A tryptophan sits in a loop of our target, an RNA pyrophosphohydrolase from Alphaproteobacteria. Beside it lies a short helix, and across the site is another loop bearing arginines and a leucine. We approach this surface with a three-helix minibinder of 77 residues. Every structure and outcome here comes from computation, and no affinity has been measured.

Here is the target: MARSGCVETSEPRAGYRPCVGIFLLDQADRVFVGRRADLRQEAWQLPQGGIDPGETPDQAGLREMFEEIGTNKARLLKKSRVWRSYDLPADLAARMWKGRYKGQTQLWIAYRFEGSEADIDLAGTHPEFAAHRWVDPEQLVALTVPFKRGVYGAVLDEFRELWAD

And here is the starting binder: MSDDDRLTPEEIDSLVRYIQSYARREIKRLRRRNGSVSDEELREAYRAIIETFLFILFGMLPDDDYEELMRRLFADV

Folding the sequences together gives this model.
């Protein structure tokens, strides 16, 4: 039985779009999740985004944090040891970016939030999230879309030491 | 967020047509399997299929492309 629903590699997987994912913990060991408004199916997701040419994963992580939630007042805790890759449905992948990518290859970065709620601003120029919550990390898999549950489960397993005794 | 991440208008058209066609085929399949399903239930299933694609694509597209895709997919719902 597959443990994570994704492929794990030590380097970004060739033929996949390189991305970072953000596992942002507050001082109460809750994790930041967001959603877009007005969809009937309610699902919460971790911030994520592509790594620009010439950018390191660390640079992408802070840039995406600032772009998605309006602040980067956060301290690095841990980077995932592996890249986690998953395929998009083939017919979607074929119709995007001239078919260059089979899916995404992601490095996950855990941070400790050092700001306050006043620093969070989802109303940027092109906001991705319309709402946010701080949730118990152990609820993450149940709160997200089925398609992402495998990768989120693996990320949770790797970062659990950050809040578990 | 870079220009390299933008979809072309042709790619957006292709995604819209693909997703709508997929949803219509699934609705046809659902109706065949359950002859007692109501028109309202079929409309809800259609919307749910579209939302599933939007959840898959969330965080992958520049916000302008994602919003355009969403606008076009829900124009007839």
């Amino acid at each position: 039985m597959a443990r994570s629903g994704c492929v794990e590699t030590s380097e970004p997987r060739a033929g996949y779009r390189p991305c970072v994912g953000i596992f942002l913990l507050d001082q109460a060991d809750r994790v930041f999740v967001g959603r877009r408004a007005d969809l009937r199916q309610e699902a919460w997701q971790l911030p994520q985004g592509g790594i620009d040419p010439g950018e390191t994963p660390d640079q992408a992580g802070l840039r995406e944090m600032f772009e998605e939630i309006g602040t980067n007042k956060a301290r690095l805790l841990k980077k995932s040891r592996v890249w986690r890759s998953y395929d998009l449905p083939a017919d979607l992948a074929a119709r995007m970016w001239k078919g260059r990518y089979k899916g995404q290859t992601q490095l996950w970065i855990a941070y400790r939030f050092e700001g306050s709620e006043a620093d969070i601003d989802l109303a940027g120029t092109h906001p991705e999230f319309a709402a946010h919550r701080w949730v118990d990390p152990e609820q993450l898999v149940a709160l997200t879309v089925p398609f992402k549950r495998g990768v989120y489960g693996a990320v949770l397993d790797e970062f659990r030491e950050l809040w578990a005794d | 967020m870079s220009d390299d991440d933008r979809l072309t208008p042709e790619e957006i058209d292709s995604l819209v047509r693909y997703i709508q066609s997929y949803a219509r085929r699934e609705i046809k399949r659902l109706r065949r399997r359950n002859g007692s399903v109501s028109d309202e239930e079929l409309r809800e299933a259609y919307r749910a299929i579209i939302e599933t694609f939007l959840f898959i694509l969330f965080g992958m597209l520049p916000d302008d492309d994602y919003e355009e895709l969403m606008r076009r997919l829900f124009a007839d719902v």

Mutations always belong to the binder, and the residues they touch belong to the target. Each trial modifies the best design so far, which we call the template.

We begin with I19F, L57Y, D64N and E67D. Ile19 touches Leu92, Leu57 touches Leu92 and Met96, Asp64 hydrogen-bonds to His126, and Glu67 grazes Arg36. Predicted binding is much weaker. Tyr57 trades Met96 for Leu88 and Pro89, and Asn64 loses the hydrogen bond. Asp67 pairs with Arg36 but sits near Asp38, so repulsion may offset that gain.

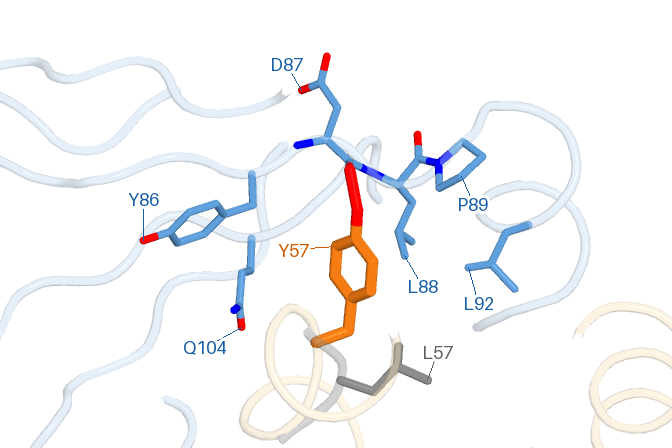
L57Y near the target's Leu88, Pro89 and Leu92, with the old side chain gray, the new one orange and target residues blue. Only one of the repeated predictions is pictured each time, with dashes for its possible hydrogen bonds; the text follows the consensus of the predictions, so the two can differ.

Trial 2 tries M1Y, E44Y, E51F and E67Y. Met1 touches the target's Glu67, Glu44 forms a salt bridge with Arg40, and the binder's Glu67 grazes Arg36. Glu51 hydrogen-bonds to the backbone of Arg40 and Gln41. Computed binding drops sharply. Tyr1 reaches Asp52 and Tyr67 reaches His126, but the salt bridge goes and Phe51 finds no stable partner. Aromatic rings probably cannot replace the carboxylates holding this loop.

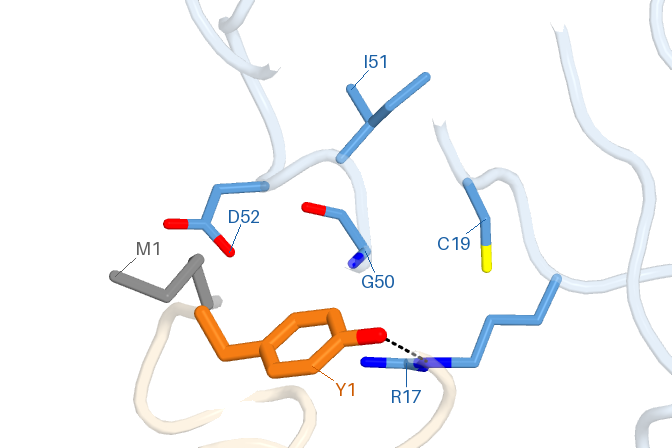
M1Y beside the target's Arg17, Ile51 and Asp52.

Next come R47W, F53V, F55D and D63F. Arg47 lies against Arg40, Phe53 against Leu92, Phe55 among Leu39, Gln41, Ala43 and Val145, and Asp63 by His126 and Glu128. The set is expected to reduce affinity greatly. Trp47 and Val53 only brush their partners, while Phe63 keeps His126. Asp55 forms salt bridges with Arg36 and Lys148, apparently a poor exchange for nonpolar packing.

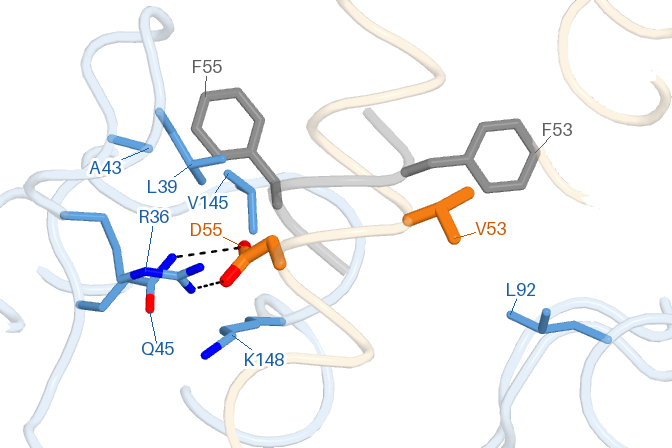
F55D and F53V with the target's Arg36, Leu39, Leu92 and Lys148.

Trial 4 combines R6Q, E11K, L61F and F74L. Arg6 grazes Trp97, Leu61 rests on it, and Phe74 touches Leu39. Glu11 hydrogen-bonds to the backbone of Trp97 and Lys98. Predicted binding is far weaker. The pose shifts, and although Phe61 adds Met96, the other new residues make no lasting contact. Lysine cannot accept hydrogen bonds as glutamate does, which may loosen this side.

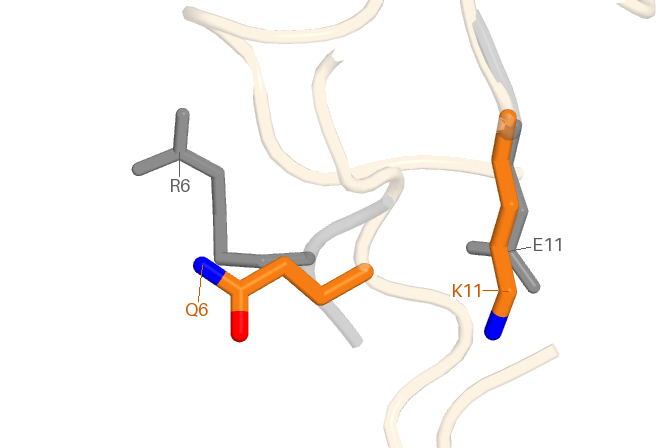
E11K and R6Q, with no target residue close enough to draw.

Trial 5 makes E11K, L15K, Y18F and F74Y. Glu11 holds the Trp97 loop, Leu15 touches Arg95 and Met96, Tyr18 covers Asp91, Leu92 and Arg95, and Phe74 meets Leu39. Computed binding falls steeply. No reliable pose emerges, so we have no contacts to explain it, though new lysines near Arg95 and Lys98 could be repelled.

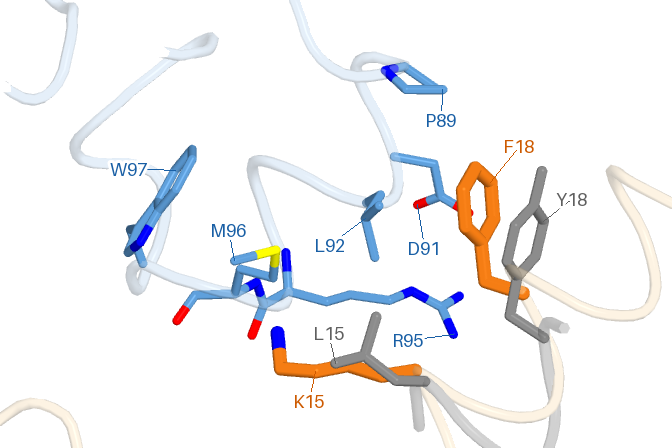
Y18F and L15K by the target's Asp91, Leu92, Arg95 and Met96.

Now consider M1S, D5Y, L15V and R17E. Met1 touches the target's Glu67, and Asp5 pairs with the target's Arg17 while sitting close to Asp52. Leu15 meets Arg95 and Met96, and the binder's Arg17 has no regular partner. This combination is predicted to boost binding, and it becomes the template.

Tyr5 lies against the target's Arg17, Pro53 and Tyr101, keeping a backbone hydrogen bond to Trp97. Val15 adds Leu92, while Ser1 and Glu17 make little or no contact. Elsewhere, the binder's Gly59 gains a backbone-to-backbone hydrogen bond with Gly50. Added packing and relief of repulsion with Asp52 plausibly help, but no mutation is isolated.

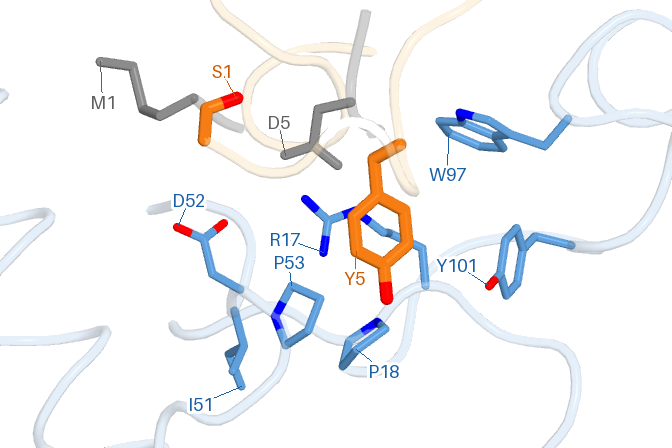
D5Y and M1S near the target's Arg17, Asp52, Pro53 and Tyr101.

Trial 7 brings E11R, F55L, F58L and E67Q. Glu11 grips the Trp97 loop, Phe55 contacts Leu39, Val145 and Phe147 among others, Phe58 spans Arg36, Gln45, Gln48 and Glu128, and Glu67 hydrogen-bonds to His126. Predicted binding is weaker. Both leucines cover less surface, and Gln67 lets go. Arg11 bonds to the Arg95 backbone instead and sits near Lys98, a likely source of repulsion.

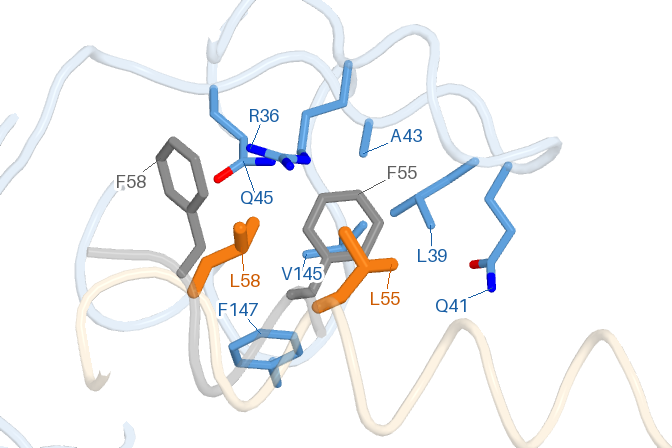
F55L and F58L with the target's Arg36, Leu39, Gln45 and Phe147.

Then we have Y5H, F53E, I56L and E67A. Tyr5 touches Arg17, Pro53 and Tyr101, Phe53 touches Leu92, Ile56 skims Pro89 and Phe147, and Glu67 bonds to His126. Computed binding goes down. His5 hydrogen-bonds to Tyr101 but loses Pro53, Leu56 packs more closely, and Ala67 cannot keep its bond. Glu53 hardly reaches Leu92, whose nonpolar surface probably suits a charge poorly.

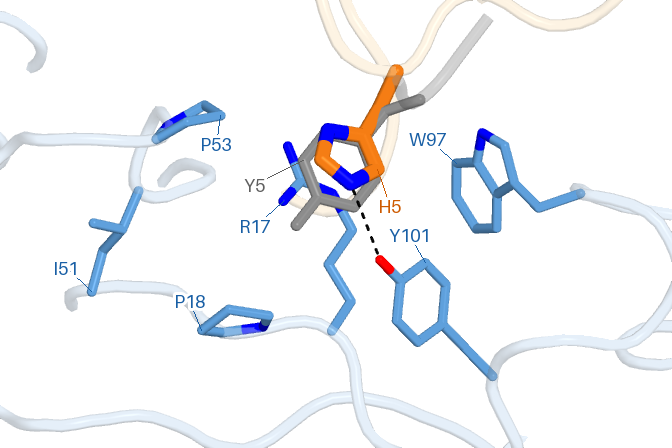
Y5H among the target's Arg17, Pro53, Trp97 and Tyr101.

Trial 9 introduces D4N, E11L, E51R and L54K. Asp4 touches Pro53, Leu54 touches Leu39, and the two glutamates hydrogen-bond to the target's backbone. The changes are predicted to diminish binding severely. The modelled placement is too uncertain to read, but removing acids and adding bases may be costly against such a basic site.

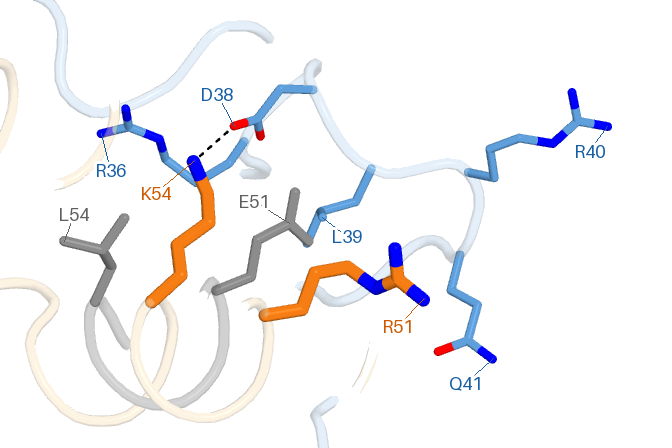
E51R and L54K near the target's Arg36, Leu39 and Arg40.

In trial 10 we make A48L, L54E, L57F and M60L. Ala48 has no consistent contact, Leu54 touches Leu39, Leu57 touches Leu92 and Met96, and Met60 lies among Arg17, Leu88, Trp97 and Gln104. Predicted binding is essentially unchanged, so the template stays. Leu48 reaches Arg40 and Gln41, Glu54 pairs with Arg36, Phe57 keeps the same partners, and Leu60 covers less. Gains and losses may cancel.

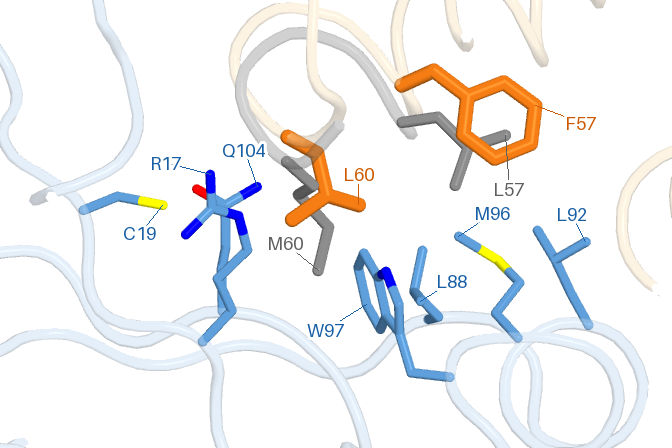
M60L and L57F with the target's Leu88, Leu92, Met96 and Trp97.

Trial 11 groups Y18F, F55L, I56M and M60L. Tyr18 covers Asp91, Leu92 and Arg95, Phe55 lies between Leu39 and Phe147, Ile56 skims Pro89 and Phe147, and Met60 sits by Leu88 and Trp97. Together they are expected to enhance affinity, and all are carried forward.

Phe18 keeps the same partners without a hydroxyl. Leu55 retains Leu39, Ala43 and Phe147, Met56 settles against Pro89 and Phe147, and Leu60 keeps Leu88, Gln104 and a backbone bond to Arg17. The binder's Arg47 and Ala48 also gain hydrogen bonds to Asp38 and Gln41. Flexible methionine beside a smaller residue at 55 may improve the fit, though credit belongs to the group.

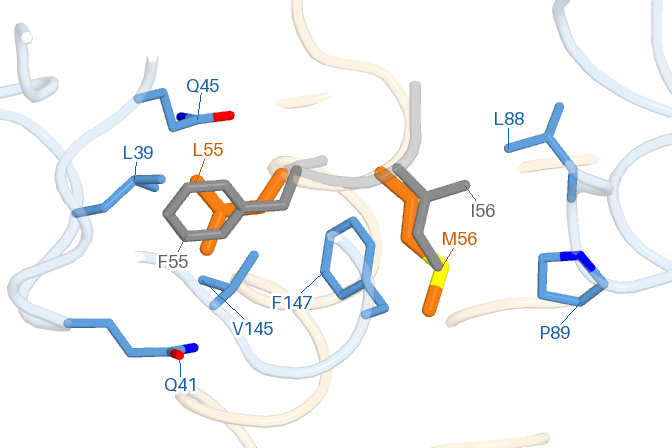
F55L and I56M beside the target's Leu39, Pro89 and Phe147.

Next are R24A, K28A, E44D and F58D. Arg24 and Lys28 lie off the interface, Glu44 pairs with Arg40, and Phe58 touches Arg36, Gln45, Gln48, Glu128 and Phe129. Computed binding holds about level, and we keep the template. The alanines touch nothing, and Asp44 preserves the salt bridge. Asp58 pairs with Arg36 and hydrogen-bonds to Gln45, perhaps compensating for the lost ring and the nearby charge of Glu128.

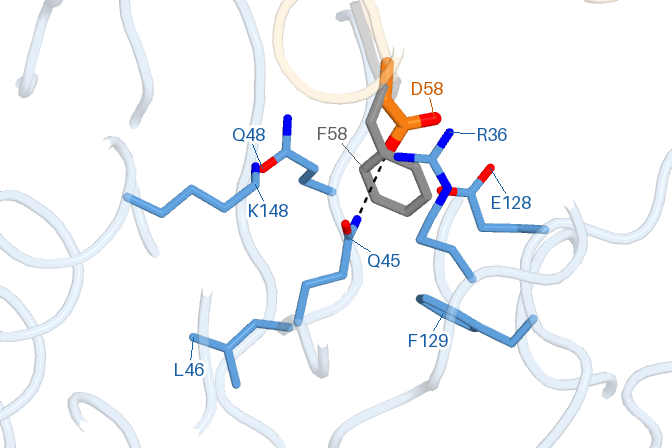
F58D among the target's Arg36, Gln45, Gln48 and Glu128.

Trial 13 applies L7Y, E44F, G59S and L61P. Leu7 touches Met96 and Trp97, Glu44 pairs with Arg40, Gly59 bonds to Gly50, and Leu61 rests on Trp97. Predicted binding is much weaker. Tyr7 keeps its partners, but Phe44 loses the salt bridge, Ser59 switches to Gln48, and Pro61 only brushes Trp97. Removing glycine and adding proline probably restricts the shape of this binder loop.

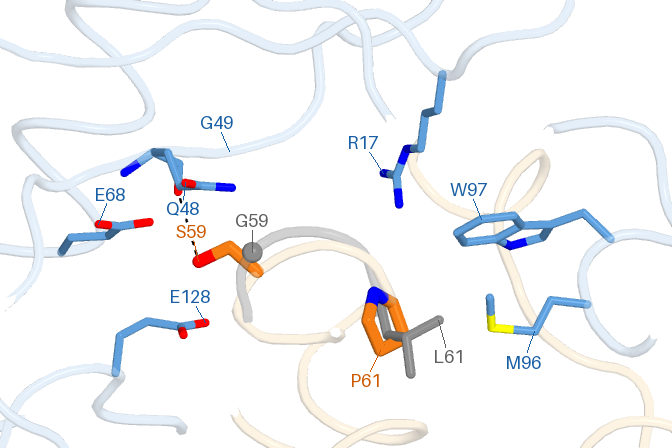
G59S and L61P near the target's Arg17, Gln48 and Trp97.

Trial 14 takes E11K, S14Q, E51M and L61M. Glu11 and Glu51 hold their target loops, Ser14 hydrogen-bonds to Arg95, and Leu61 touches Trp97. A large reduction in affinity is expected. Lys11, Gln14 and Met61 make only glancing contacts, and Met51 keeps just Leu39. Losing hydrogen bonds on both sides of the site is the likely cause.

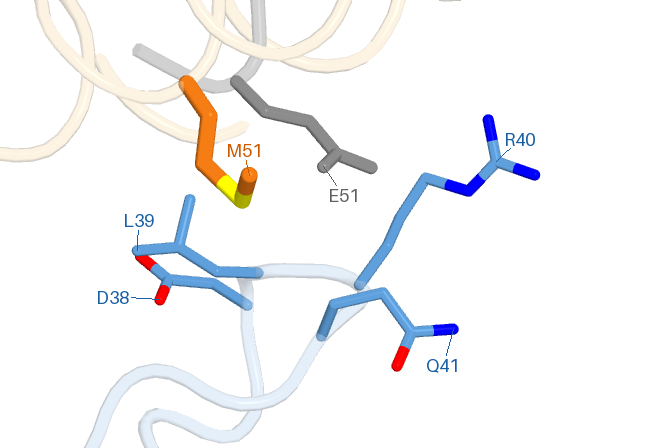
E51M by the target's Leu39, Arg40 and Gln41.

We turn to S1E, R47E, E51K and F53I. Ser1 grazes Asp52, Arg47 bonds to the Asp38 backbone, Glu51 bonds to the Arg40 and Gln41 backbone, and Phe53 touches Leu92. Computed binding declines. Glu1 gains a backbone bond to Asp52, but Glu47 disengages, Lys51 keeps only Leu39, and Ile53 scarcely reaches Leu92. Swapping the charges seems to fail because the backbone bonds need each group in its place.

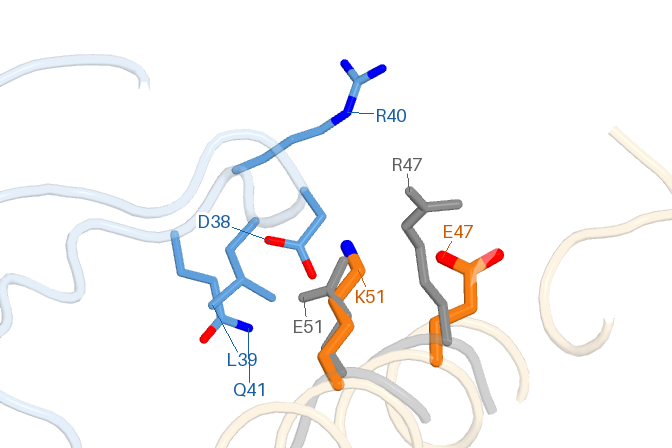
E51K and R47E near the target's Asp38, Leu39, Arg40 and Gln41.

Trial 16 makes E11D, F18Y, L55W and Y66F. Glu11 holds the Trp97 loop, Phe18 covers Leu92 and its neighbours, Leu55 touches Leu39, Ala43 and Phe147, and Tyr66 touches Arg36. The set is predicted to diminish binding. Tyr18 and Phe66 keep their partners, while bulky Trp55 gains Arg36, Gln45 and Val145 but loses Ala43 and Phe147. Asp11 retains the charge yet appears too short for the backbone bonds.

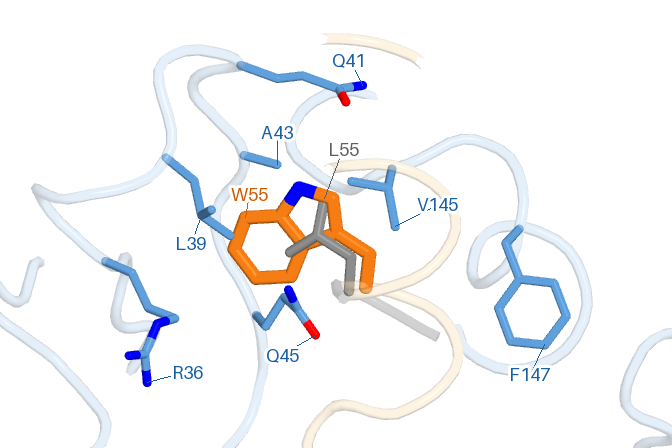
L55W with the target's Arg36, Leu39, Val145 and Phe147.

Trial 17 combines R6K, E11I, F18L and Y66L. Arg6 grazes Trp97, Glu11 bonds to that loop, Phe18 covers Asp91, Leu92 and Arg95, and Tyr66 touches Arg36. Predicted binding is far weaker. Leu18 keeps its partners, but Lys6 drifts free and Ile11 and Leu66 make only faint contact. The binder's Ser14 and Val15 also lose packing against Arg95, suggesting that the first helix loosens without its glutamate.

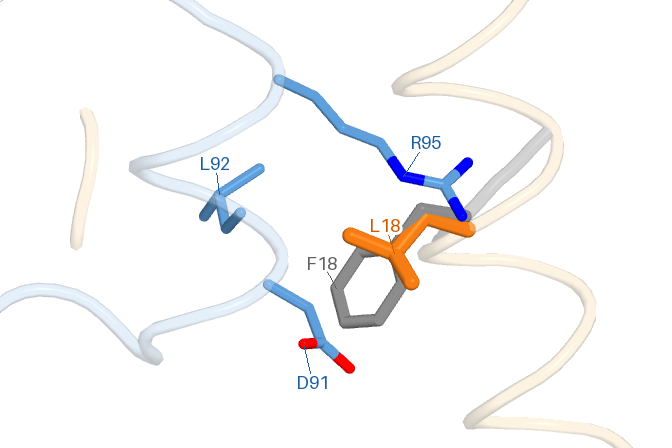
F18L against the target's Asp91, Leu92 and Arg95.

The best design overall is the template from trial 11, which carries M1S, D5Y, L15V, R17E, Y18F, F55L, I56M and M60L. Its interface is confidently modelled, and its predicted binding is stronger than at the start.

Its sequence is: SSDDYRLTPEEIDSVVEFIQSYARREIKRLRRRNGSVSDEELREAYRAIIETFLLMLFGLLPDDDYEELMRRLFADV

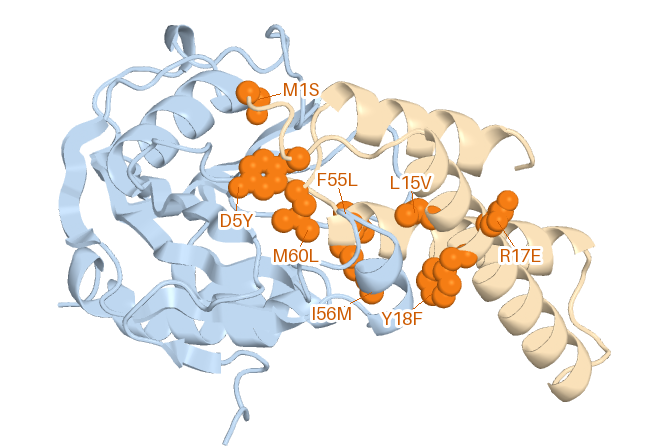
The whole final complex, with the target pale blue, the binder pale orange and side chains that differ from the start as orange spheres.

So what does this target want? The predictions favor glutamates at binder positions 11 and 51, hydrogen-bonding to the target's backbone at Trp97 and Lys98 and at Arg40 and Gln41. Every trial replacing either lowers computed binding, although always alongside other mutations.

They also favor nonpolar cover. The binder's Val15, Phe18, Phe53 and Leu57 meet the target's Leu92, its Leu7 and Leu61 meet Trp97, and its Leu55 and Met56 meet Phe147. A tyrosine at 5 suits the target's Arg17 and Tyr101, an acid at 44 suits Arg40, and glycine at 59 preserves the bond to Gly50. Position 58 appears to tolerate phenylalanine or aspartate.

The predictions argue against new positive charges facing the basic loops, against acids at 53 or 55, and against proline at 61 in the binder's central loop.